Substitutions in a nanobody against bacterial acylphosphatase

The target is a bacterial acylphosphatase: MKHFNITITGKVQGVFFRKYTLEQAIQLGVKGFVRNEPNGNVYCEVEGEGLELQQFIEWCQKGSPMSDVAKVEIVEGVFRGFTHFTIQR

The starting nanobody, numbered sequentially rather than by an antibody scheme: EVQLVESGGGVVQPGGSLRLSCAASGFTFSDYRMEWVRQAPGKGPEWVSSIMPSGTITLYADSVKGRFTISRDNSKNTLYLQMNSLRPEDTALYYCARGLRGGEFIFDRYFDYSSQGTLVTVSS

The two are predicted to dock like this:
Amino acid sequence: MKHFNITITGKVQGVFFRKYTLEQAIQLGVKGFVRNEPNGNVYCEVEGEGLELQQFIEWCQKGSPMSDVAKVEIVEGVFRGFTHFTIQR
Amino acid sequence: EVQLVESGGGVVQPGGSLRLSCAASGFTFSDYRMEWVRQAPGKGPEWVSSIMPSGTITLYADSVKGRFTISRDNSKNTLYLQMNSLRPEDTALYYCARGLRGGEFIFDRYFDYSSQGTLVTVSS
């Protein structure tokens, strides 16, 4: 189990990004949260196994249909033990 | 022949900034994940940051979060590390390394070639 802090930059707010992120997280079985940031970024923290996390991150680069993802910045973090994936405000 | 030549090291005060460059030749730069690794005196190598072939996905060690920015210019075959808010514990030999060829595989810290390194000294 690994923990990643992910910052997604681009045209990523107002395009249902968080809704699609939740759907992907449920499908892959990864846990954590996603939120919009005041600066226009999307921020998420995600925990899971290596393959599922790889697939989640590949999705983040693709983004929601109306999004335009410019960067996906990842910081390795300490495992926190999330039990669900949620949308935060 | 694969070559990685870095530059931009030096002596700075705590809180200062430096920008490291790594010029690549002898391979298709845009096909490879690239890495920055550092080694402090008397310590083993420490992974600092990775950037995937397209430049869209970047990864950082927690110790440099928010202070260092990795980037690449595939048209110039050059890798960069912008280092801000430098601390004495950042003092190390910094070298760039060629990682895995191809896609967006983020979990491997493998590399097959590295530069000789450029010294960064943050003196208090």
């Amino acid at each position: 189990m690994k923990h990643f802090n992910i910052t997604i930059t681009g045209k990523v707010q107002g395009v249902f990004f968080r809704k699609y992120t939740l759907e992907q997280a449920i499908q892959l079985g990864v846990k954590g949260f996603v939120r919009n940031e005041p600066n226009g970024n999307v921020y998420c923290e995600v925990e899971g196994e290596g393959l599922e996390l790889q697939q989640f991150i590949e999705w983040c680069q693709k983004g929601s249909p109306m999004s335009d993802v410019a960067k996906v910045e990842i910081v390795e973090g300490v495992f926190r033990g999330f039990t669900h994936f949620t949308i935060q405000r | 022949e694969v070559q990685l030549v870095e530059s931009g090291g030096g002596v700075v005060q705590p809180g200062g900034s430096l920008r490291l460059s790594c010029a690549a030749s002898g391979f298709t730069f845009s096909d490879y994940r690239m890495e920055w690794v550092r080694q402090a005196p008397g310590k083993g190598p420490e992974w600092v940051s990775s950037i995937m072939p397209s430049g869209t996905i970047t990864l950082y060690a927690d110790s440099v979060k928010g202070r260092f920015t990795i980037s690449r210019d595939n048209s110039k075959n050059t890798l960069y590390l912008q280092m801000n808010s430098l601390r004495p514990e950042d003092t190390a030999l910094y070298y760039c390394a060629r990682g895995l060829r191809g896609g967006e595989f983020i979990f491997d810290r493998y590399f097959d070639y590295s530069s000789q390194g450029t010294l960064v000294t943050v003196s208090s």

Every structure and outcome here is a computer prediction, not a laboratory measurement.

1. Binder Thr56 rests against target Gln61 and Lys71, and its backbone hydrogen-bonds to that of target Val72. True or false: the T56Y variant and the starting design are predicted to bind about equally? False; the variant is predicted to bind far worse. No reliable pose emerges, possibly because an aromatic ring fits poorly beside the paired backbones.

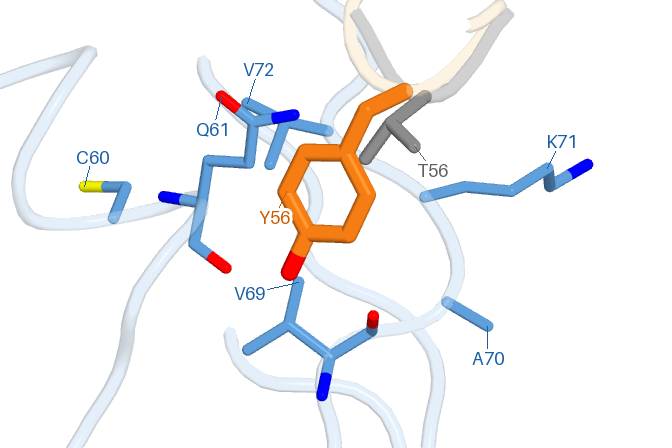
T56Y overlaid on the earlier pose, with the old side chain gray, the new one orange, and target residues including Gln61, Lys71 and Val72 blue. The close-ups each come from a single predicted structure, whose polar contacts are dashed; the discussion ignores those that don't recur across predictions.

2. Binder Ile57 lies against the target's own Ile57 and Gln61, both in a helix. Would you classify I57L as affinity-enhancing, affinity-reducing or neutral? Strongly affinity-reducing in the prediction, with no dependable placement. Leucine matches isoleucine in size and hydrophobicity, which suggests that the position of the branch matters.

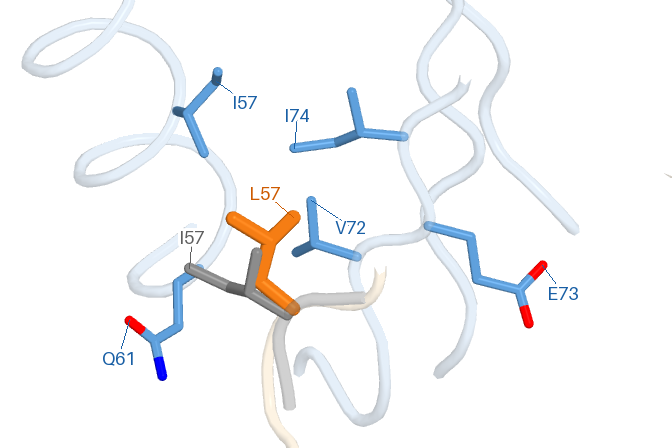
I57L overlaid on the earlier pose, near target Ile57 and Gln61.

3. Binder Leu59 contacts Ile74 on a target strand. Is L59E expected to increase affinity? No; a large decrease is expected. The pose becomes uncertain, plausibly because a carboxylate is a poor partner for a hydrocarbon side chain.

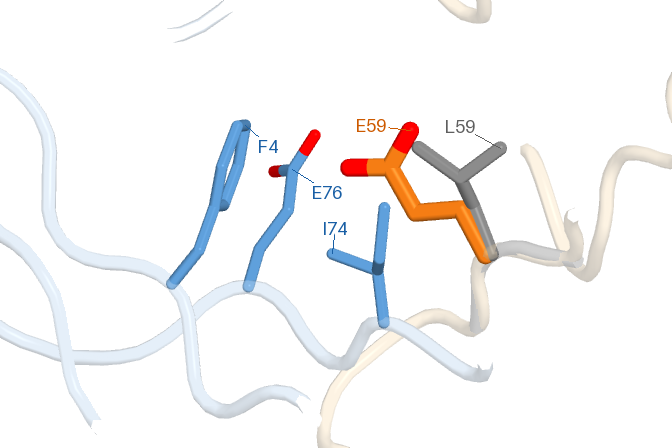
L59E overlaid on the earlier pose, near target Phe4, Ile74 and Glu76.

4. I57G removes the binder side chain that meets target Ile57 and Gln61. Does predicted binding go down? Yes, steeply, and no convincing complex forms. Glycine probably gives up the helix packing while also loosening the backbone.

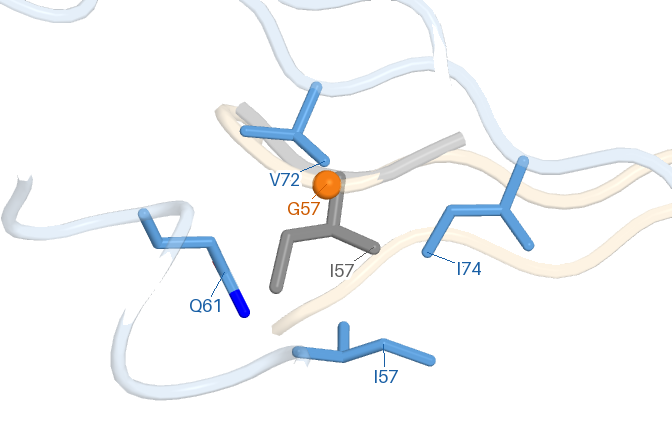
I57G with target Ile57, Gln61, Val72 and Ile74.

5. L59R puts a positive charge where binder Leu59 meets target Ile74. Which way does predicted affinity move? Sharply downward, leaving no trustworthy pose. Since both charges fare badly, this position likely needs a nonpolar contact.

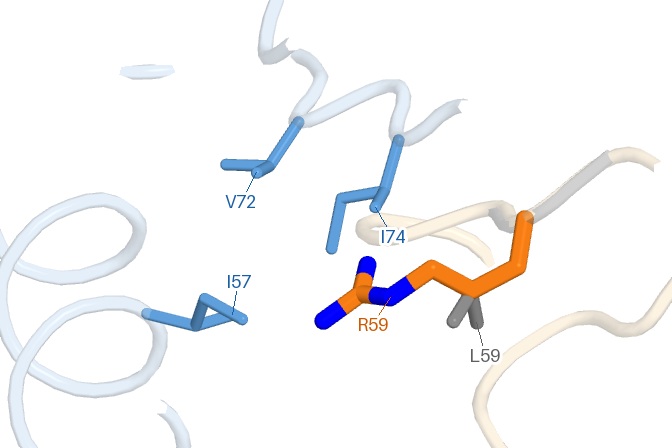
L59R overlaid on the earlier pose, near target Ile57, Val72 and Ile74.

6. T56W places an indole where binder Thr56 touches target Gln61 and Lys71. Is it true that modelled binding stays about the same? No; it is far weaker. The binder cannot be placed with confidence, and as with tyrosine, bulk is the likely difficulty.

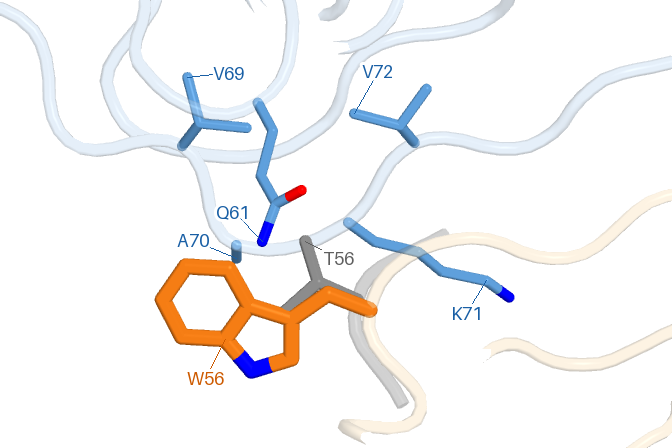
T56W with target Gln61, Ala70, Lys71 and Val72.

7. I57F offers a ring in place of the binder isoleucine that meets target Ile57 and Gln61. Is the predicted effect on affinity enhancing, reducing or neutral? Reducing, by a wide margin. No reliable pose is found, so hydrophobicity alone seems insufficient against this helix.

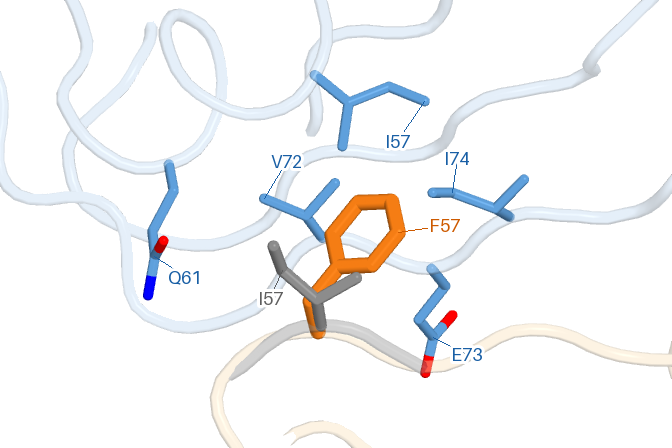
I57F overlaid on the earlier pose, near target Ile57, Gln61 and Ile74.

8. I57N brings a polar amide to the same binder position, facing target Ile57 and Gln61. Should we expect higher affinity? No; a steep fall is expected, and the docking is uncertain. Asparagine presumably cannot replace isoleucine's nonpolar packing. The starting design remains the current lead.

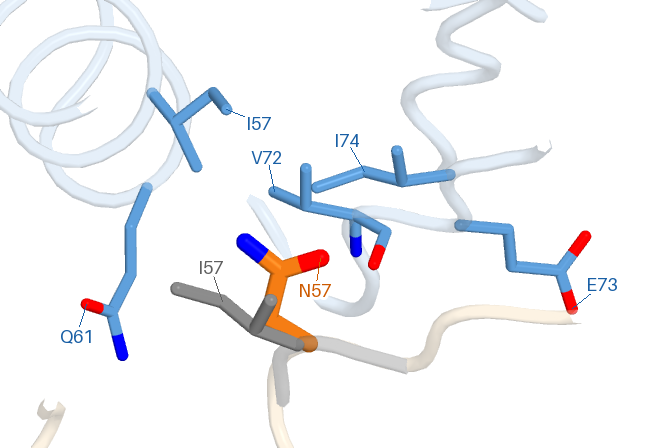
I57N overlaid on the earlier pose, near target Ile57, Gln61 and Val72.

9. Binder Glu104 makes a backbone hydrogen bond to target Gln54. After E104L, does predicted binding go down? No, it goes up instead, and this variant becomes the current lead. Leu104 only grazes target Gln54, so the contacts do not explain the gain.

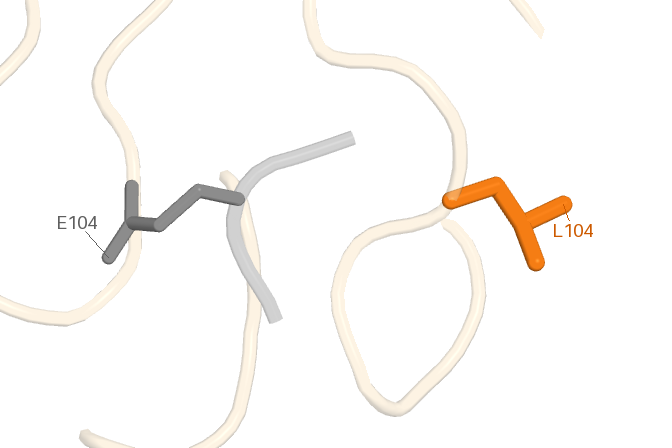
E104L with the old binder overlaid on the new pose and no target residue near enough to draw.

10. With Leu104 carried forward, I57Y replaces the binder isoleucine beside target Ile57 and Gln61. In which direction does computed affinity move? Far downward, with no credible pose. Tyrosine probably shares phenylalanine's mismatch of shape, and its hydroxyl offers no evident compensation.

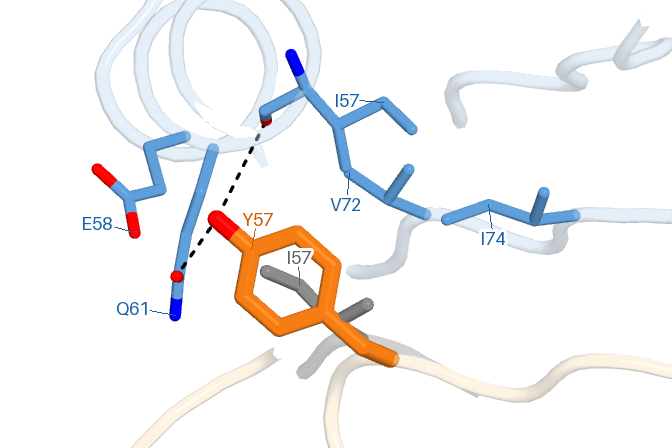
I57Y with target Ile57, Glu58 and Gln61.

11. I57F is now made alongside Leu104, again changing the contact with target Ile57 and Gln61. True or false: this variant and the current lead have similar predicted affinity? False; the variant's is much lower. The pose is again unresolved, suggesting that the change at binder position 104 does not relax the demands on position 57.

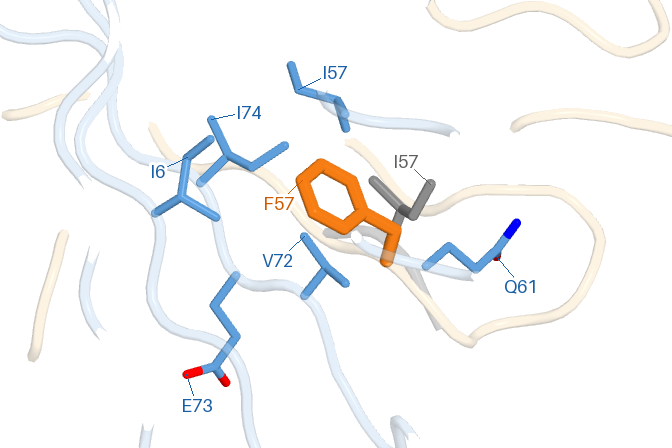
I57F overlaid on the earlier pose, near target Ile6, Ile57 and Gln61.

12. T56W is also made in the current lead, where binder Thr56 still touches target Gln61 and Lys71. Does it enhance affinity, reduce it or leave it alone? It greatly reduces predicted affinity. Once more there is no dependable complex, consistent with an indole being too large here.

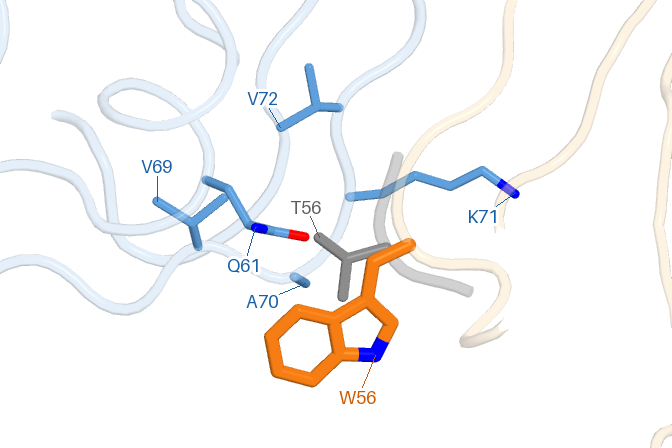
T56W with target Gln61, Val69, Ala70 and Lys71.

13. Binder Ser54 hydrogen-bonds to target Gln61. Is S54L expected to strengthen binding? No; a large loss is expected. Leu54 makes no persistent target contact, although binder Ile106 gains contact with target Phe4, and binder Phe107 with target Lys2. Leucine has no hydroxyl, and the lost hydrogen bond or the added bulk probably outweighs that packing.

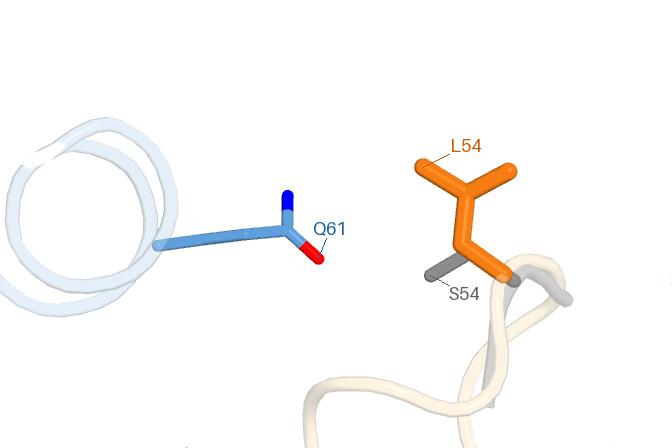
S54L with target Gln61.

14. T56Y, this time with Leu104 present, replaces the binder threonine that contacts target Gln61 and Lys71 and pairs with Val72. Does modelled binding fall? Yes, it falls. Tyr56 keeps the backbone bond to target Val72 and the contact with Gln61, but loses Lys71. The ring can evidently be accommodated in this model, yet seems to fit the strand less well than a compact, branched side chain.

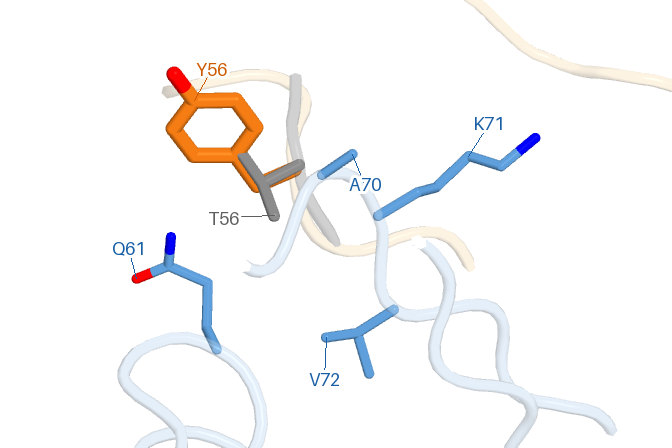
T56Y with target Gln61, Ala70, Lys71 and Val72.

15. T56I exchanges the hydroxyl of binder Thr56, the residue against target Gln61 and Lys71, for an ethyl group. Which way does predicted affinity go? Upward, and Ile56 joins Leu104 in the current lead. It retains both contacts and the backbone bond to target Val72, and also reaches target Ala70. Like threonine, isoleucine branches at the beta carbon, so it likely preserves the strand geometry while adding nonpolar surface.

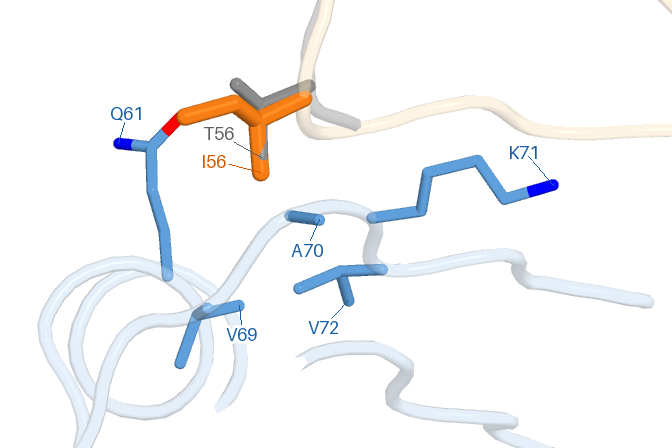
T56I with target Gln61, Ala70, Lys71 and Val72.

16. Binder Thr58 forms backbone-to-backbone hydrogen bonds with target Val72 and Ile74. True or false: T58V leaves predicted binding about level? False; it improves, and the substitution is kept. Val58 holds those bonds and adds packing against target Lys71 and Glu73. A methyl in place of the hydroxyl probably suits the hydrocarbon stems of these charged side chains, with little change in shape.

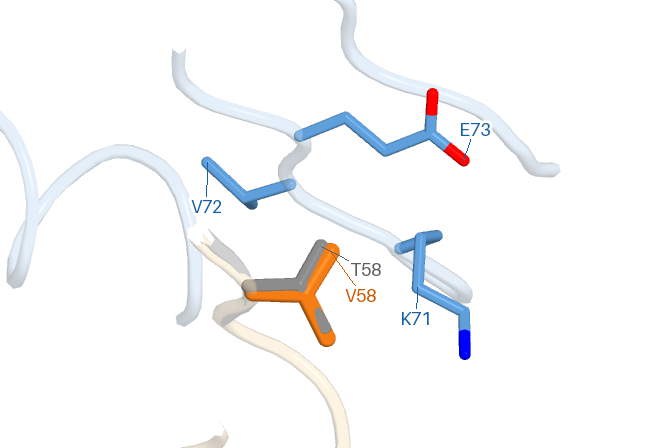
T58V with target Lys71, Val72 and Glu73.

17. Binder Ile56 sits against target Gln61, Ala70 and Lys71. Is I56L affinity-enhancing, affinity-reducing or neutral? It is predicted to be affinity-reducing, so isoleucine stays. Leu56 retains the target Gln61 contact and the backbone bond to Val72, but loses Ala70 and Lys71. Because the two residues are isomers, this points to beta branching as the useful feature.

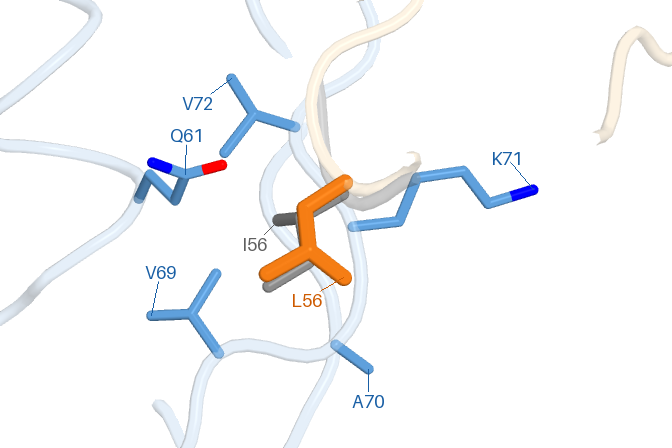
I56L with target Gln61, Ala70, Lys71 and Val72.

The best design carries E104L, T56I and T58V. It has a confidently modelled interface and is predicted to bind far better than the starting nanobody.

Its sequence: EVQLVESGGGVVQPGGSLRLSCAASGFTFSDYRMEWVRQAPGKGPEWVSSIMPSGIIVLYADSVKGRFTISRDNSKNTLYLQMNSLRPEDTALYYCARGLRGGLFIFDRYFDYSSQGTLVTVSS

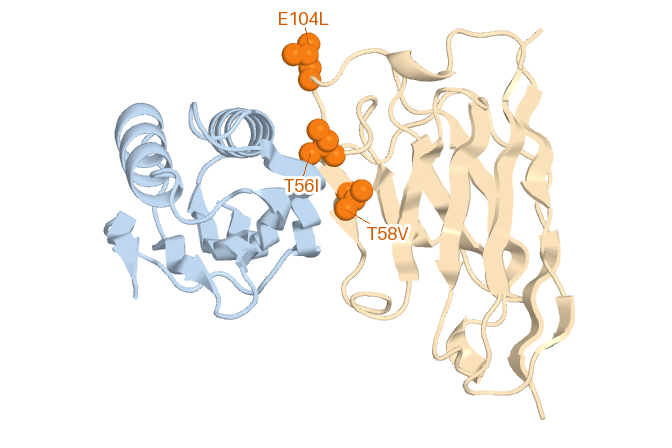
The whole final complex, with the target pale blue, the binder pale orange and the side chains changed by E104L, T56I and T58V as orange spheres.

The predictions favor a binder that pairs with the target's strand, with the backbones of binder residues 56, 58 and 60 hydrogen-bonded to the stretch from target Val72 to Ile74. Along this segment they favor nonpolar, beta-branched side chains: Ile56 against target Gln61, Ala70 and Lys71, Ile57 against target Ile57 and Gln61, and Val58 against target Lys71 and Glu73. They also favor keeping binder Leu59 on target Ile74 and a small polar Ser54 bonded to target Gln61. Leucine is preferred to glutamate at binder position 104, for reasons that remain unclear.

Binder Lys65 on target Val75, Ile106 on target Gln54 and Ile57, and Phe107 on target Phe4, Gly50 and Leu53 complete the modelled interface, though no variant tests them. In the binder, the predictions argue against aromatic rings or leucine at 56, charge at 59 and leucine at 54. They also argue against replacing Ile57, where smaller, polar, aromatic and even isomeric side chains all fare far worse.